An isoleucine just ahead of the C-terminal glycines marked this site on a MoaD/ThiS family protein from a Dehalococcoidia bacterium. Beside that tail lay strands, loops and a short stretch of helix, and the binder set against them was a helical miniprotein of 77 residues.

Target sequence: MMPPGIASRSCPSPRVAWWRSSTTCSSPVATVLIPSPLRSLCAGAATLEVAGATLGEVLRAIDVRCPGFYERAVEGGQVRPELSIALNGHAFRYGLTEPIAPNDEVTIVPAIGGG

Starting binder: SEEIEMQKKVYDKAKERFPPKSKEEKGYMNIIVYKFVEKVDDYSDKMVDKLAEKVVKAVKLAIKTGNLKGIEKILNQ

All structures and outcomes here were computed, not measured, so the predicted effects on binding may be mistaken.

At the start, the binder's first helix met target Ile112, its second ran across the strands and tail, and a later loop paired with target Gly89 and His90. Each trial was compared with the parent, the best design up to that point.

## Trial 1: Lys26 and Tyr28

Lys26→Glu and Tyr28→Asp, both in the second helix, were predicted to impair binding. Lys26 had rested against target Gly115, while Tyr28 had hydrogen-bonded to target His90 and the Ala91 backbone. The variant could not be placed reliably. Losing the tyrosine was a plausible cause, though the mutations were not separated.

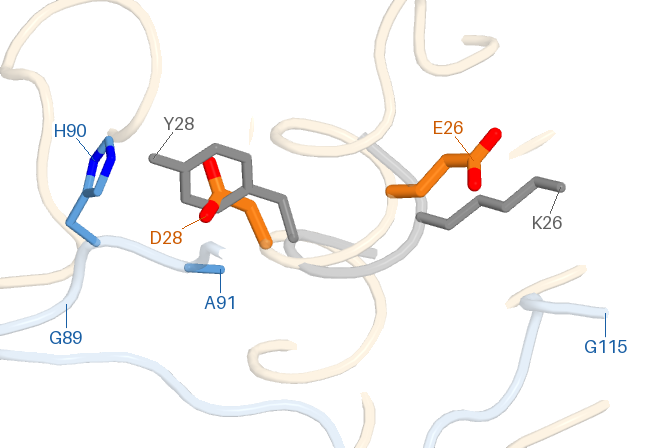
Tyr28→Asp and Lys26→Glu near target His90, Ala91 and Gly115, with old side chains gray, new ones orange and target residues blue. Each close-up shows one of several predicted models, with close polar atoms joined by dashes; the description keeps to bonds found in a majority of the models.

## Trial 2: Asn30 and Gly70

The calculation disfavored Asn30→Ser in the second helix with Gly70→Asp in the fourth. Asn30 had linked target Ser84 to the backbone of Ile112 and Gly113, a span serine may be too short to bridge. Gly70 had made no stable contact, and the variant's placement was too uncertain to interpret.

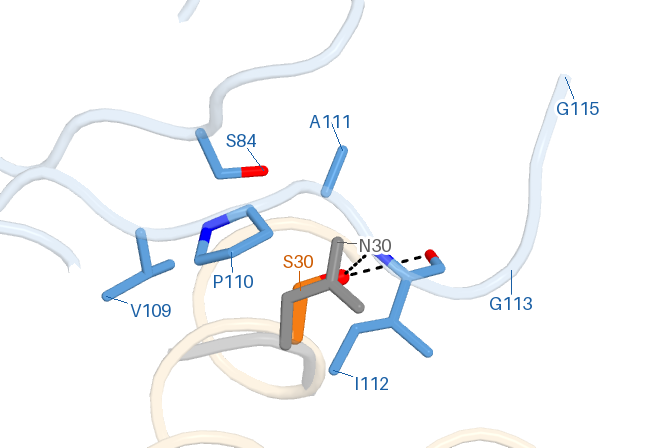
Asn30→Ser beside target Ser84, Ala111, Ile112 and Gly113.

## Trial 3: Lys26

With Lys26→Phe alone, the modelled interface improved. Lysine had reached only target Gly115, whereas the ring also covered Gly114. Glycines leave their backbone exposed, which probably suited a flat aromatic face. This became the parent.

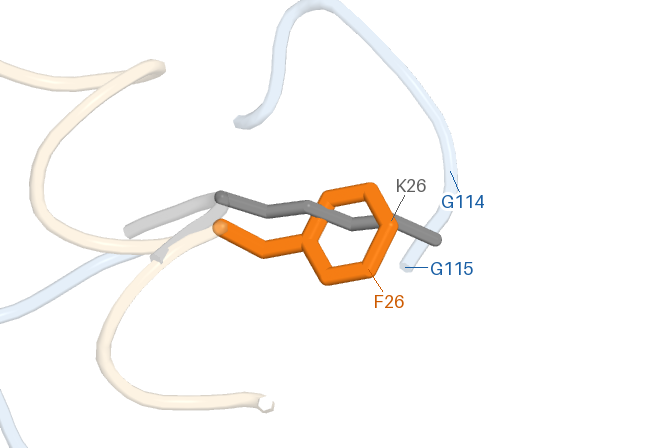
Lys26→Phe with target Gly114 and Gly115.

## Trial 4: Lys23 and Lys35

Lys23→Glu and Lys35→Leu, in the second helix, were favored by the calculation and kept. Glu23 lay against target Arg93 as the lysine had, presumably with less repulsion. Lys35 had grazed target Leu33 and Thr107; leucine grazed only Leu33, a fitting nonpolar neighbor. Binder Asn67 gained a hydrogen bond to the target's Asn88 backbone, although Phe26 left the tail and Asn30 lost its bond to Gly113.

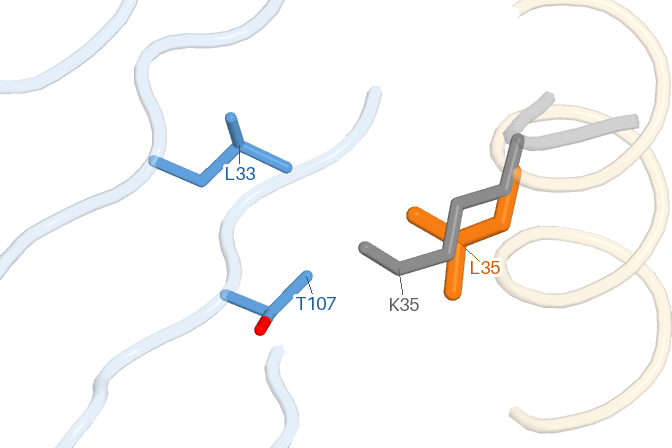
Lys35→Leu near target Leu33 and Thr107.

## Trial 5: Ile4 and Tyr34

Ile4→Met in the first helix and Tyr34→Asn in the second were predicted to improve binding, and both were carried forward. Asparagine gave up the tyrosine's hydrogen bonds to target Ser36 and Arg39 but stayed against Val109 and Pro110, bonding to the latter's backbone. The short amide may have fitted better there. Neither residue at position 4 held a contact.

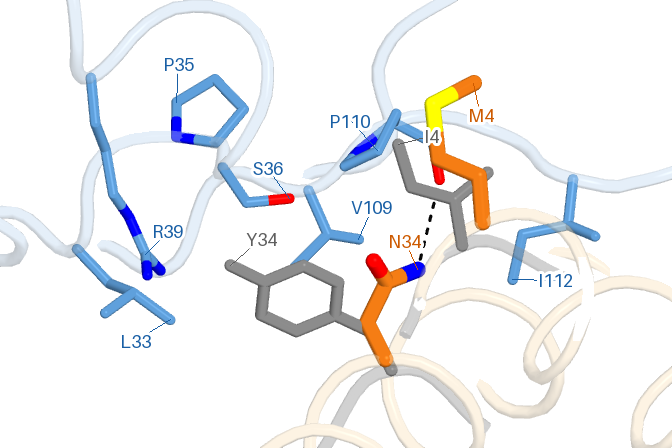
Tyr34→Asn and Ile4→Met with target Ser36, Arg39, Val109 and Pro110.

## Trial 6: Lys39 and Ile71

The modelled interface improved with Lys39→Ser in the second helix and Ile71→Ala in the fourth, giving a new parent. Neither position engaged the target consistently before or after, so the contacts left the gain unexplained.

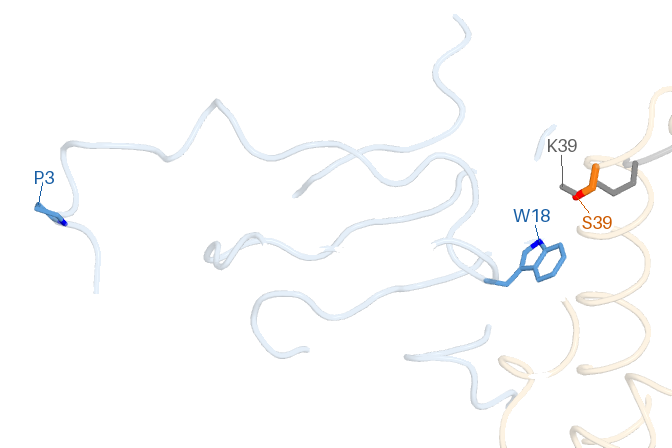
Lys39→Ser with target Pro3 and Trp18.

## Trial 7: Leu35 and Ser44

Leu35→Lys, a reversion, together with the loop mutation Ser44→Asp, made the modelled interface deteriorate sharply. Lysine again brushed target Thr107 as well as Leu33, and binder Ile31 lost target Ser84. Position 44 stayed clear of the target. Returning a charge to a largely nonpolar patch may have been costly, consistent with trial 4, but neither trial isolated it.

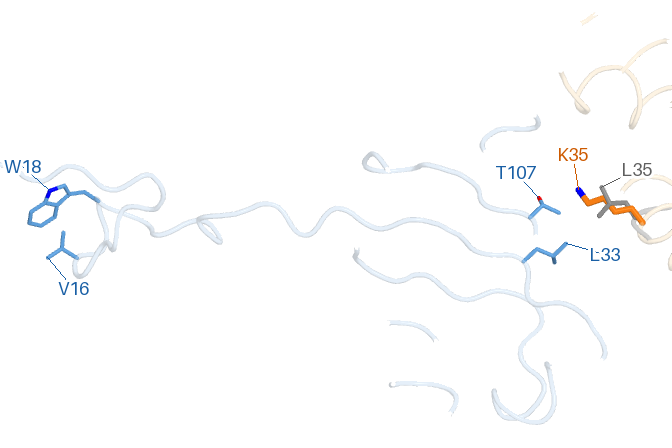
Leu35→Lys among target Val16, Trp18, Leu33 and Thr107.

## Trial 8: Val33 and Asn67

Val33→Tyr in the second helix and Asn67→Ser in the loop before the fourth were disfavored by the calculation. Tyrosine met target Ile112 as valine had, while binder Gln7 lost that contact. Serine, perhaps too short, dropped the hydrogen bond to the target's Asn88 backbone and only skimmed Asn88 and Gly89.

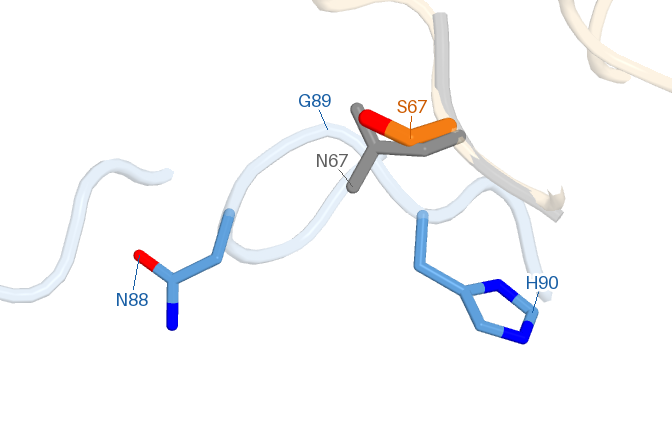
Asn67→Ser beside target Asn88, Gly89 and His90.

## Trial 9: Phe36 and Asn67

Predicted binding was impaired by Phe36→Leu in the second helix with Asn67→Gln. Position 36 had no lasting contact either way. Glutamine stayed against target Gly89 but missed the Asn88 bond, perhaps because its amide sat a carbon farther out. Binder Tyr28 also lost its bond to target His90, and Ile31 left Ser84.

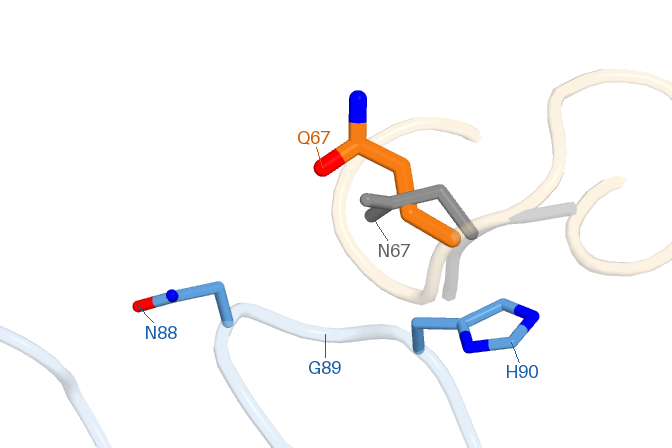
Asn67→Gln beside target Asn88, Gly89 and His90.

## Trial 10: Gly27 and Leu68

The calculation strongly disfavored Gly27→Thr in the second helix with the loop mutation Leu68→Gln. Glycine had lightly touched target Ser84 and Ala91; threonine sat against Ala91. Glutamine preserved the leucine's contact and backbone pairing with target Gly89. These contacts did not explain so large a loss, though crowding at 27 or burial of a polar group at 68 might.

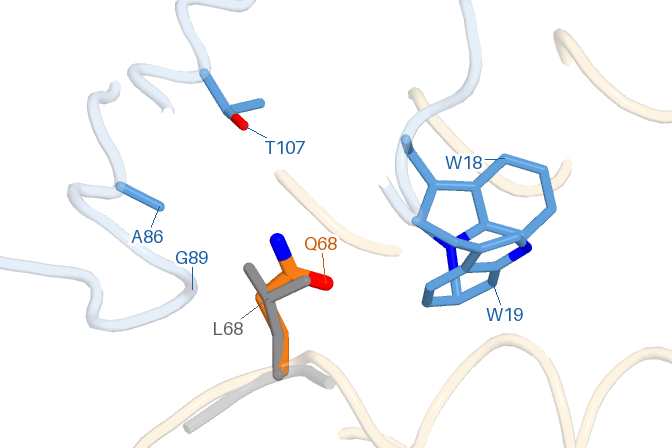
Leu68→Gln among target Trp18, Trp19, Ala86 and Gly89.

## Trial 11: Tyr28 and Glu72

Tyr28→Lys, with Glu72→Leu in the fourth helix, was predicted to impair binding severely. Lysine lost the hydrogen bonds to target His90 and Ala91 and scarcely reached the alanine, while binder Ile31 and Asn34 lost target Ser84 and Pro110, respectively. Position 72 made no stable contact. As in trial 1, the likeliest cause was removal of a rigid ring that positioned a hydroxyl.

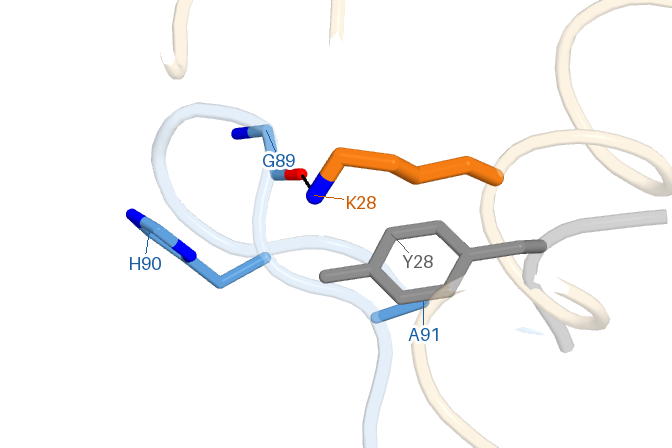
Tyr28→Lys with target Gly89, His90 and Ala91.

## Trial 12: Ala71 and Glu72

Under Ala71→Ile and Glu72→Leu, the modelled interface deteriorated. Both fourth-helix positions, previously free of the target, now leaned on its Trp19, as did binder Leu35. However, Asn67 lost its bond to target Asn88, so the added nonpolar contact may have come at the loop's expense.

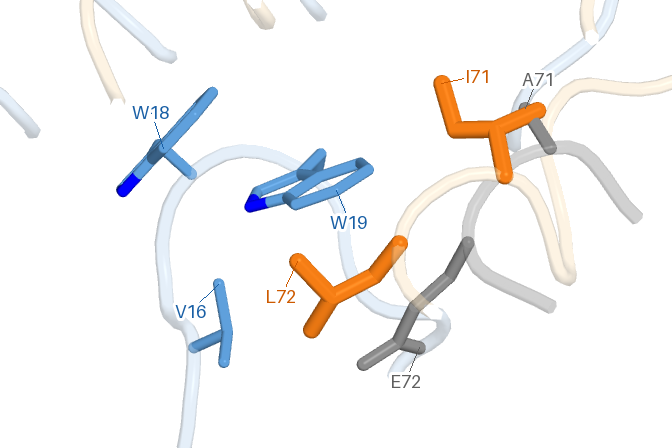
Glu72→Leu and Ala71→Ile near target Val16, Trp18 and Trp19.

## Trial 13: Asn67

Asn67→His, made alone in the loop, was disfavored by the calculation. Histidine lost the bond to target Asn88 and made only glancing contact with Gly89. Serine and glutamine had missed the same bond, suggesting that it depended on asparagine's particular length and shape.

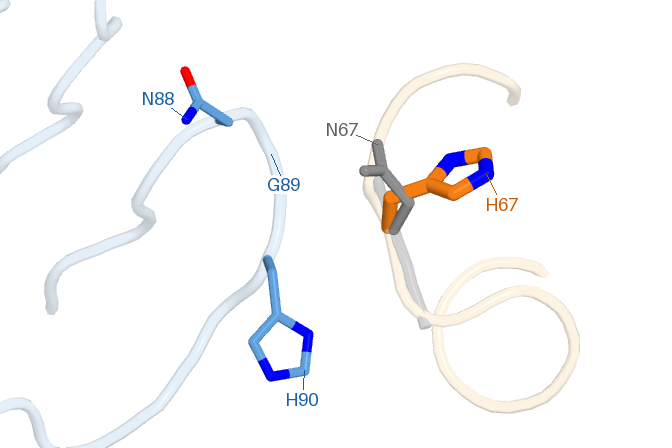
Asn67→His beside target Asn88, Gly89 and His90.

## Trial 14: Lys15 and Asp41

Lys15→Glu in the first helix and Asp41→Ser in a loop were predicted to improve binding and joined the parent. Neither old nor new side chains held onto the target, so contacts offered no explanation.

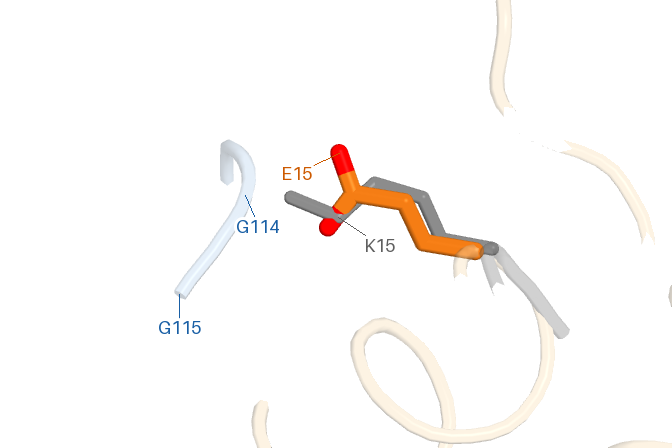
Lys15→Glu with target Gly114 and Gly115.

## Trial 15: Glu3 and Gln7

The calculation favored Glu3→Lys with Gln7→Ile, both in the first helix, and they were retained. Isoleucine replaced a polar contact on target Ile112 with a nonpolar one. Binder Lys8 joined it as Val33 withdrew, and Met4 now reached target Pro37 and Pro110. This closer fit presumably outweighed placing Lys3 near the like-charged target Arg39, where glutamate had made no contact.

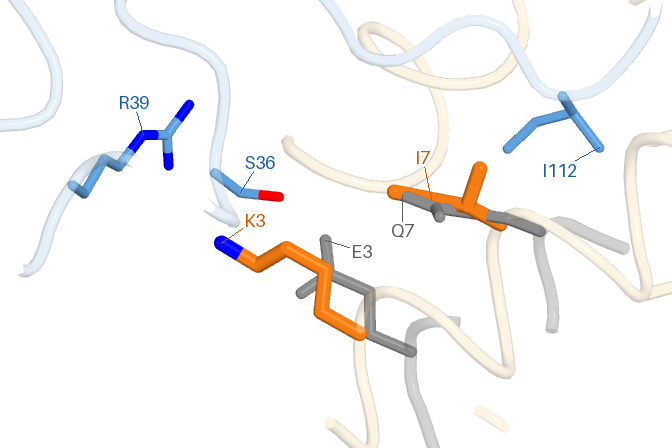
Gln7→Ile and Glu3→Lys with target Ser36, Arg39 and Ile112.

## Trial 16: Ile7 and Tyr11

With Ile7→Leu and Tyr11→Arg in the first helix, the modelled interface deteriorated greatly. Both still touched target Ile112, and arginine bonded to its backbone, but the tyrosine's contact with Gly113 disappeared. Binder Met4 and Lys8 also disengaged while Val33 returned to Ile112, suggesting that either or both mutations had unseated the helix.

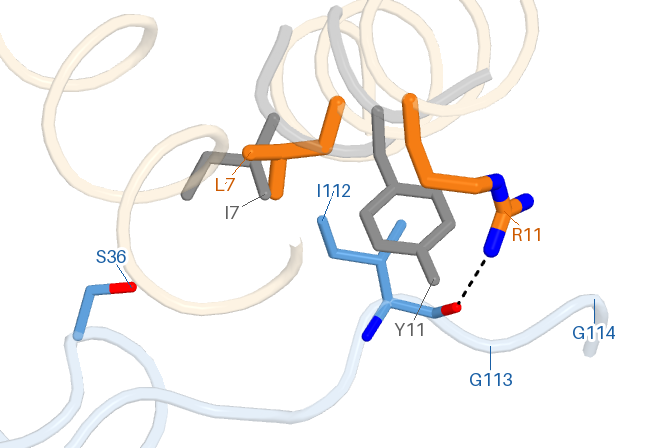
Tyr11→Arg and Ile7→Leu with target Ile112, Gly113 and Gly114.

## The final design

The best design came from trial 15. The calculation strongly favored it over the start and modelled its interface with confidence.

Final binder: SEKMEMIKKVYDKAEERFPPKSEEEFGYMNIIVNLFVESVSDYSDKMVDKLAEKVVKAVKLAIKTGNLKGAEKILNQ

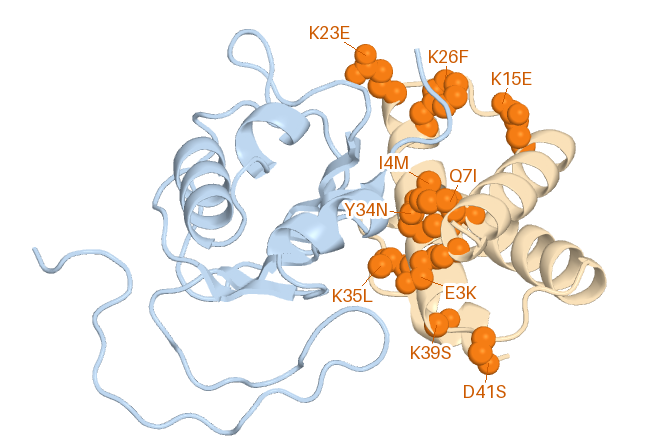
The final complex, with the target pale blue, the binder pale orange and side chains that differ from the start as orange spheres.

## What the target wanted

Along the target's tail, the predictions favored nonpolar and aromatic cover: binder Ile7 and Tyr11 on Ile112, Met4 on Pro37 and Pro110, and Phe26, finally, on Gly113 and Gly114. Binder Ile31 lay across the strands, while Leu35, Phe36 and Leu68 ended up against target Trp18 or Trp19, with Glu72 hydrogen-bonded to Trp18.

The favored polar contacts mostly involved target backbone. They called for binder Tyr28 at His90 and Ala91, Asn30 between Ser84 and the tail, Asn34 at Pro110 and Asn67 at Asn88. The binder's loop backbone paired with target Gly89 and His90, and its Glu38 formed a salt bridge with Arg39.

The predictions argued against charged residues at binder positions 11, 28 and 35, serine at 30, replacing Asn67, combining Thr27 with Gln68, and making both 71 and 72 bulky and nonpolar. Only the preferences for Phe26 and Asn67 rested on single mutations; the others were inferred from pairs or from the modelled contacts.